# A helical minibinder against a Desulfovibrionaceae transposase zinc-ribbon protein

A methionine stood out at the end of one target helix, with three hydrophobic side chains of the starting binder gathered around it. The target was a transposase zinc-ribbon domain-containing protein from Desulfovibrionaceae, and the binder was a 72-residue miniprotein that met it with helices 1 and 3.

Target sequence: MATKVALPPSVEEIPGLLNPQACRDWLFRQLHPTGPACPSCNRTIEDSRAVRRFFAGRIISCDACDTRFGPITGTIFSGTQMFAEDLAAMLVLFGMGQRDADIASALDLHRATVSRWRRTLNEHGAAL

Starting binder: MTDHERFKAILLRIARHLREQLARPGQDDPEVLAIMDRALERFEAAEADDEAELAEIFTDILDIFEENRHRQ

This is the structural model for those sequences.
């Protein structure tokens, strides 16, 4: 199964991302374009309350195998300490052709953190 | 700092960075920089929880930047 990735948004998408809730929703939907699926048994989650919790950033349980997972679980961003809205902002800046040092300054991150994400995204085909 | 204030601060730092890219020596346009500076003043003055106003102003800043980034 291919690693779930998010690529920089198009310029037309950016105006809709200019608040933290919109950034979170956008990122999670980029990572899960067909909705949540259990990372263990691959069952699609169809319960509407669970789907809403998932896209709100909550951990849910697979009703088939009881695996617990969230929108970041099993994605390129698995294990990150960054807020989802900050990840989305970083993707915007990558797409705008901004330098790692400038992105780090804008987002109050270490430059090495930004460089590592650029490299990771490029390894998954982003061509940044 | 509230979630809104933190996110506004991020956007403002991005906007200032974009303004400085347009200010590169030998290729800057003082009229464009003045328009950008007025938009930055509006953005900084806007309330952090006024998401619609912040988005409108930031979109204007992005439009100014994109329209002018390739003239350099």
């Amino acid at each position: 199964m291919a690693t779930k990735v998010a690529l920089p948004p198009s310029v037309e998408e950016i105006p809709g991302l200019l608040n933290p809730q919109a950034c979170r929703d956008w990122l999670f939907r980029q990572l899960h374009p067909t909705g949540p699926a259990c990372p263990s048994c691959n069952r699609t989650i169809e319960d509407s309350r669970a789907v809403r919790r998932f896209f709100a950033g909550r951990i849910i349980s697979c009703d088939a195998c009881d695996t617990r997972f969230g929108p970041i679980t099993g994605t390129i961003f698995s294990g990150t300490q960054m807020f989802a809205e900050d990840l989305a902002a970083m993707l915007v800046l990558f797409g705008m052709g901004q330098r790692d040092a400038d992105i780090a300054s804008a987002l109050d991150l270490h430059r090495a953190t930004v460089s590592r994400w650029r490299r990771t995204l490029n390894e998954h085909g982003a061509a940044l | 700092m509230t979630d809104h204030e933190r996110f506004k601060a991020i956007l403002l730092r991005i906007a200032r960075h974009l303004r400085e890219q347009l200010a590169r020596p030998g290729q800057d346009d003082p009229e464009v920089l003045a328009i950008m500076d007025r938009a930055l003043e509006r953005f900084e003055a806007a309330e952090a929880d006024d998401e619609a106003e912040l988005a409108e102003i930031f979109t204007d800043i992005l439009d100014i930047f994109e329209e002018n980034r390739h003239r350099q």

All structures and shifts in binding described here came from computation, and none from experiment. Each step altered the working design, meaning the best binder up to that point.

## The edges of the interface

E51→K reversed a charge on binder helix 3, where the glutamate lay against target N19. Predicted binding was greatly reduced. The lysine still touched N19, but farther along the helix binder F65 lost target M96. The local contacts did not explain so large a drop.

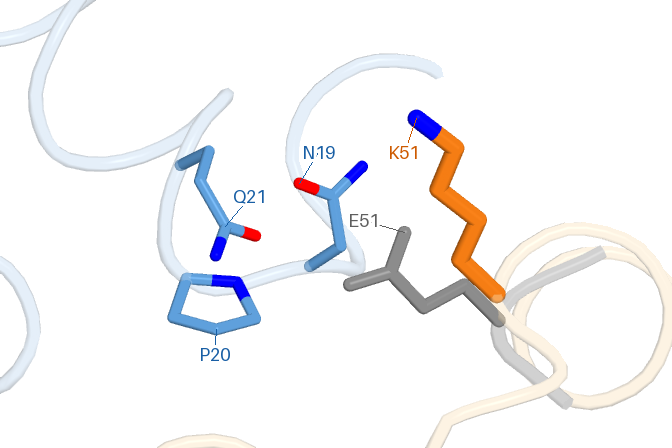
E51→K beside target N19, P20 and Q21, with the old side chain in gray, the new one in orange and target residues in blue. These views use one predicted model apiece and draw its polar contacts as dashes; a bond that most other predictions lack is treated as absent in the text.

The next step, E53→A, removed a nearby binder glutamate that had no lasting contact with the target. This reduced predicted binding. The alanine made none either, so any cause was probably indirect.

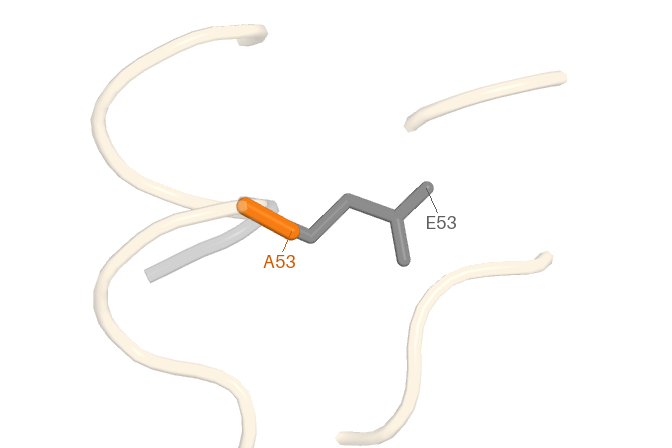
E53→A, with no target residue near enough to draw.

Binder L18, on helix 1, rested against target M96 before the substitution L18→M. A large reduction in predicted binding followed. The new methionine still met M96, but binder L62 no longer did, and binder R13 lost its hydrogen bond to the target S105 backbone. A more flexible side chain may have supported this hydrophobic cluster less well.

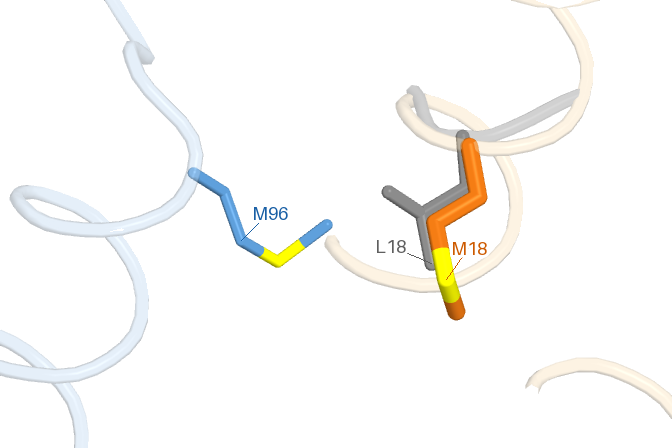
L18→M beside target M96, with the old binder laid onto the new pose.

D3→V replaced a binder aspartate that touched target P20 and sat near the like charge of target E85. Predicted binding was reduced, and the starting sequence remained the working design. Valine kept the P20 contact, and binder H4 joined it there. These contacts did not account for the loss, though aspartate generally suits the first turn of a helix better than valine does.

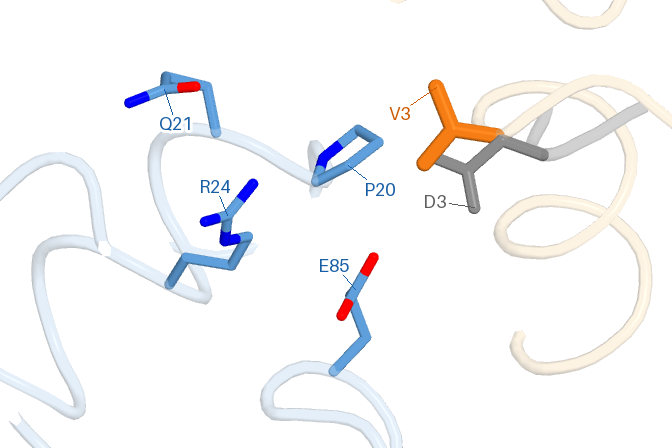
D3→V near target P20, Q21, R24 and E85.

## The central face of helix 1

Binder I10 only grazed target D86 and L107, and I10→L moved the branch point of its side chain. Predicted binding was greatly improved, and this variant became the working design. The leucine packed against target E85 and A89. Binder H4 gained target P20 and binder H17 hydrogen-bonded to the target D102 backbone, while binder I14 lost target L93 and binder D3 no longer sat close to E85. Since the two side chains are equal in size, the gain likely came from shape, perhaps helped by leucine's preference for helices.

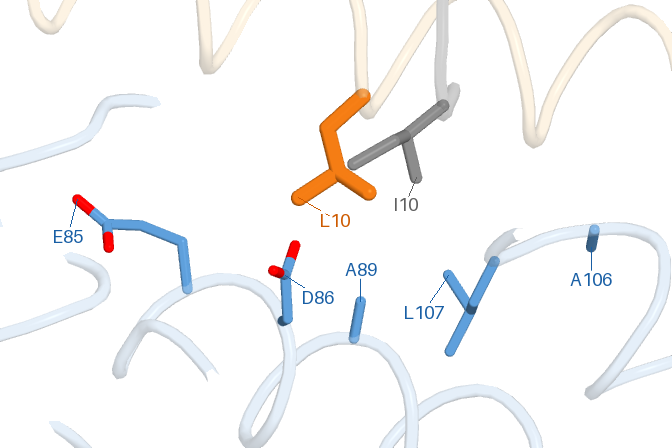
I10→L among target E85, D86, A89, A106 and L107.

F7→W enlarged a binder ring that was nestled among target L18, N19, P20, C23 and E85. The substitution sharply reduced predicted binding. Tryptophan lost N19 but reached target L17 and hydrogen-bonded to its backbone. The pocket probably fitted phenylalanine closely, so that an added bond could not repay the cost of a bulkier ring.

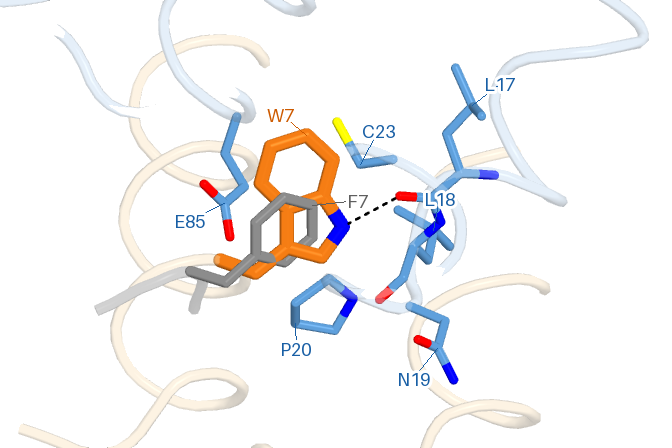
F7→W among target L17, L18, N19, P20, C23 and E85.

R13→V exchanged a long, charged binder residue for a short hydrophobic one. The arginine had hydrogen-bonded to the backbone of target S105 and A106, packed against A106 and D108, and formed a salt bridge with D108. Predicted binding was greatly reduced, and the variant could not be placed reliably on the target. Valine can make none of those polar interactions, which suggested that they anchored the helix.

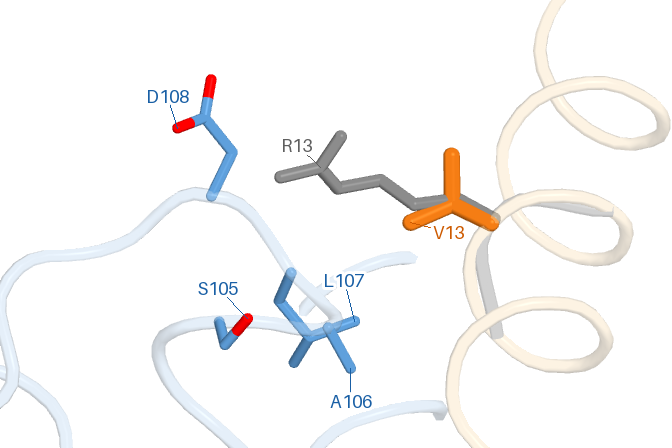
R13→V near target S105, A106, L107 and D108, with the variant laid onto the earlier design's pose.

## The hydrophobic contacts of helices 1 and 3

On binder helix 3, F65→W altered a ring that leaned on target M96. Predicted binding was essentially unchanged, so phenylalanine stayed. Tryptophan also lay against M96, while binder H17 and R69 lost their hydrogen bonds to the target backbone. This position apparently had room for a larger ring but drew no net benefit from it.

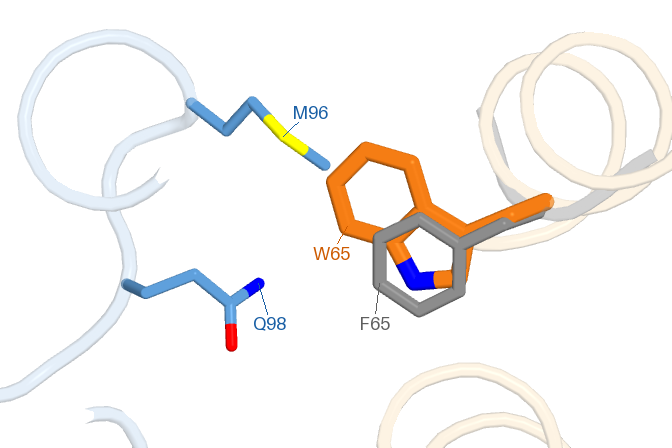
F65→W beside target M96 and Q98.

Binder L11, which touched target L18, was changed next by L11→Y. The result was a large reduction in predicted binding. Tyrosine reached both L17 and L18 of the target, but binder I14 shifted from target L107 to A89 and L93, and binder R13 stopped packing against target A106 and D108. The extra bulk may have nudged helix 1 out of its seat.

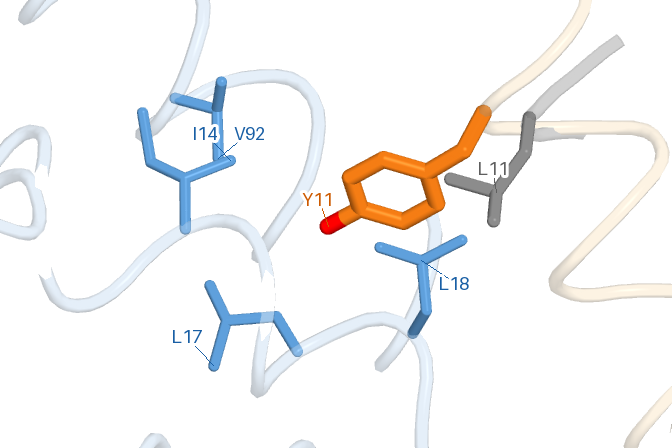
L11→Y near target I14, L17, L18 and V92.

L10→H put a polar ring where the binder's leucine met target E85 and A89. Predicted binding was severely reduced, and no dependable bound arrangement emerged. Histidine was probably both the wrong shape and too polar to bury against A89.

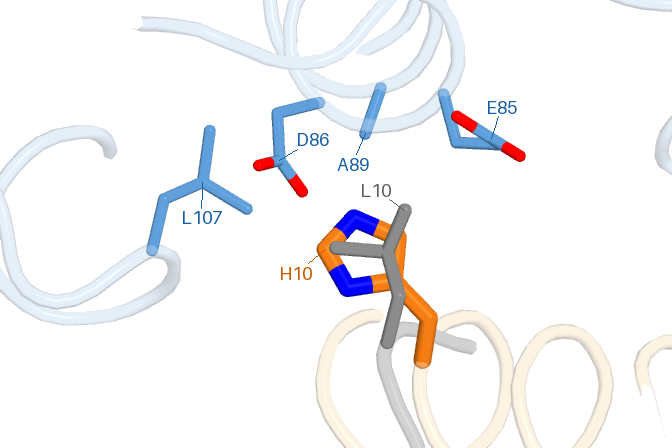
L10→H among target E85, D86, A89 and L107.

## Around target M96 and D102

L18→W returned to the binder leucine beside target M96. Predicted binding was improved, and W18 joined L10 in the working design. Tryptophan kept M96, reached target L93 and hydrogen-bonded to target Q98. Binder H17 added a hydrogen bond to target D102, binder Q21 packed against the same aspartate, and binder L62 reached target I14. Unlike methionine, the rigid indole offered a broad surface together with a hydrogen-bond donor, which likely suited this partly polar patch.

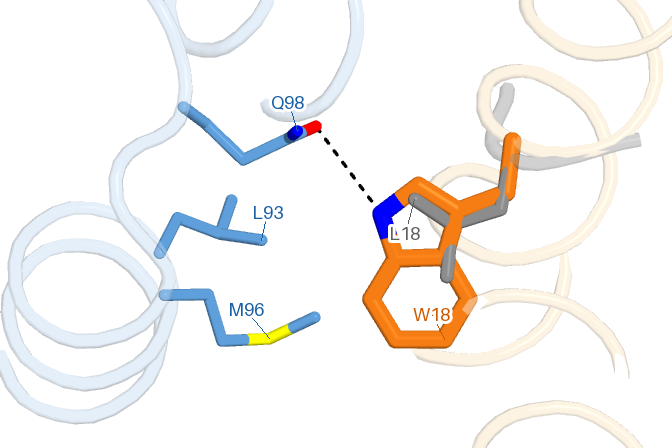
L18→W beside target L93, M96 and Q98.

In the loop after helix 1, binder R24 now formed a salt bridge with target D102. The substitution R24→K left predicted binding about the same and was not kept. Lysine made no persistent contact, so the bridge was probably worth little, as is common in exposed loops.

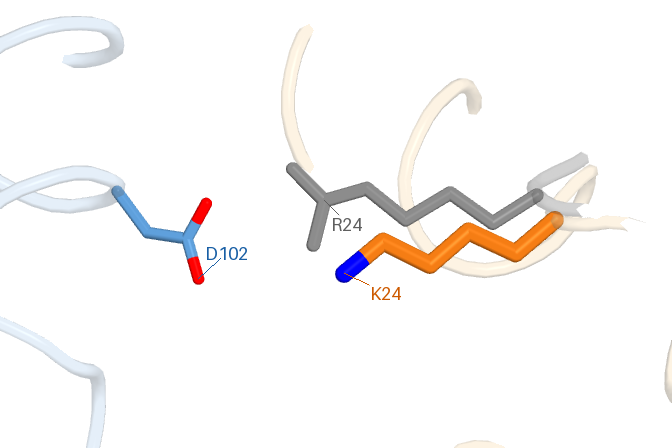
R24→K near target D102.

E66→V placed a hydrophobic side chain on binder helix 3, where glutamate only brushed target M96. With predicted binding effectively unchanged, the working design kept E66. Valine likewise only skimmed M96, and was presumably too far out to add useful packing.

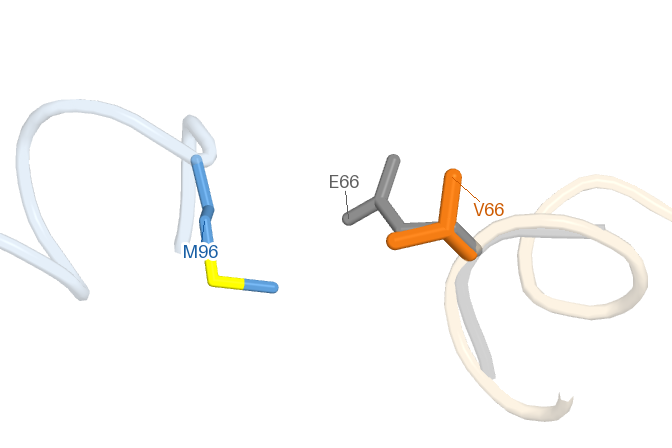
E66→V near target M96.

F65→R introduced a charge where the binder's ring now touched both M96 and Q98 of the target. Predicted binding was reduced. Arginine retained only M96, binder W18 lost its hydrogen bond to Q98, and binder H17 and Q21 gave up their newly gained contacts with target D102. Given that tryptophan had been tolerated, an aromatic face here seemed to help organize the patch.

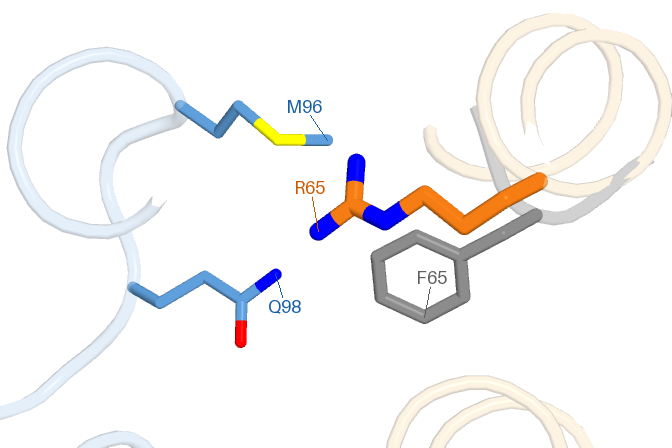
F65→R beside target M96 and Q98.

## Around target P20

F7→R replaced the binder ring lying among target L18, N19, P20, C23 and E85. This step greatly reduced predicted binding. Arginine formed a salt bridge with E85 and a hydrogen bond to the target L17 backbone, but it lost N19 and C23 and came near the like charge of target R24. Binder D3 lost its salt bridge to that target arginine, and binder H4 and A55 lost their packing contacts. As with tryptophan, new polar bonds apparently could not replace the fit of phenylalanine.

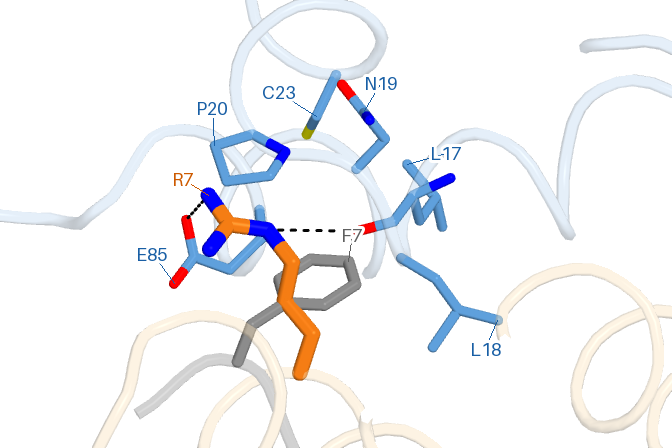
F7→R among target L17, L18, N19, P20, C23 and E85.

H4→Y swapped one ring for another where the binder touched target P20. Predicted binding showed no clear change, and histidine was retained. Tyrosine made the same contact, suggesting that either ring could cover the proline.

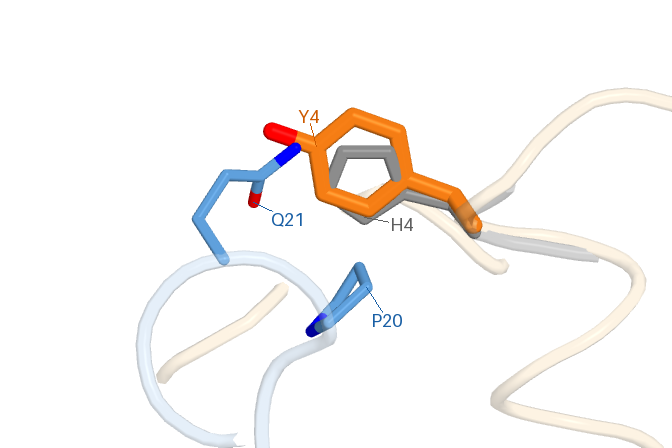
H4→Y beside target P20 and Q21.

## The interface as a whole

The best design carried I10→L + L18→W. Its predicted binding was greatly improved over the start, and its interface was modelled with confidence.

Final binder: MTDHERFKALLLRIARHWREQLARPGQDDPEVLAIMDRALERFEAAEADDEAELAEIFTDILDIFEENRHRQ

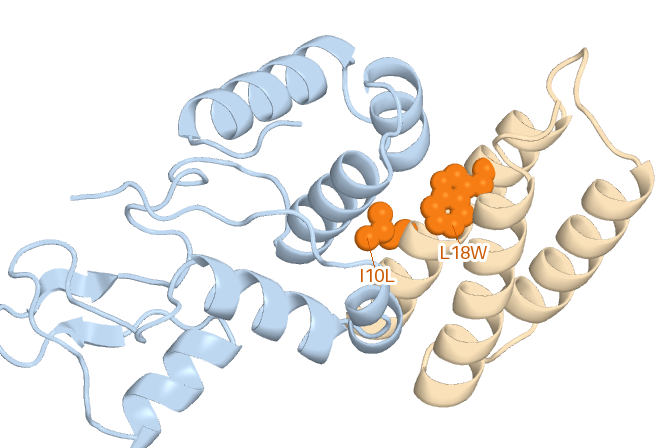
The final complex, with the target in pale blue, the binder in pale orange and the side chains from I10→L + L18→W as orange spheres.

The predictions favored a binder whose helix 1 carried the interface through four positions. These were phenylalanine at 7 for the pocket around target P20 and C23, leucine at 10 against target E85 and A89, arginine at 13 for target D108 and the neighboring backbone, and tryptophan at 18 across target L93, M96 and Q98. In support, they favored leucine over tyrosine at binder position 11, and an aromatic ring at 65 against target M96.

Binder positions 4, 24 and 66 each tolerated the one alternative tried. The predictions disfavored larger rings at binder positions 7 and 11, arginine at 7 or 65, histidine at 10, valine at 13 and methionine at 18. They also favored keeping the binder's acidic D3, E51 and E53, for reasons the contacts left unclear. Added bulk or a new hydrogen bond was no guarantee of better predicted binding, and appeared to help only where the existing packing survived.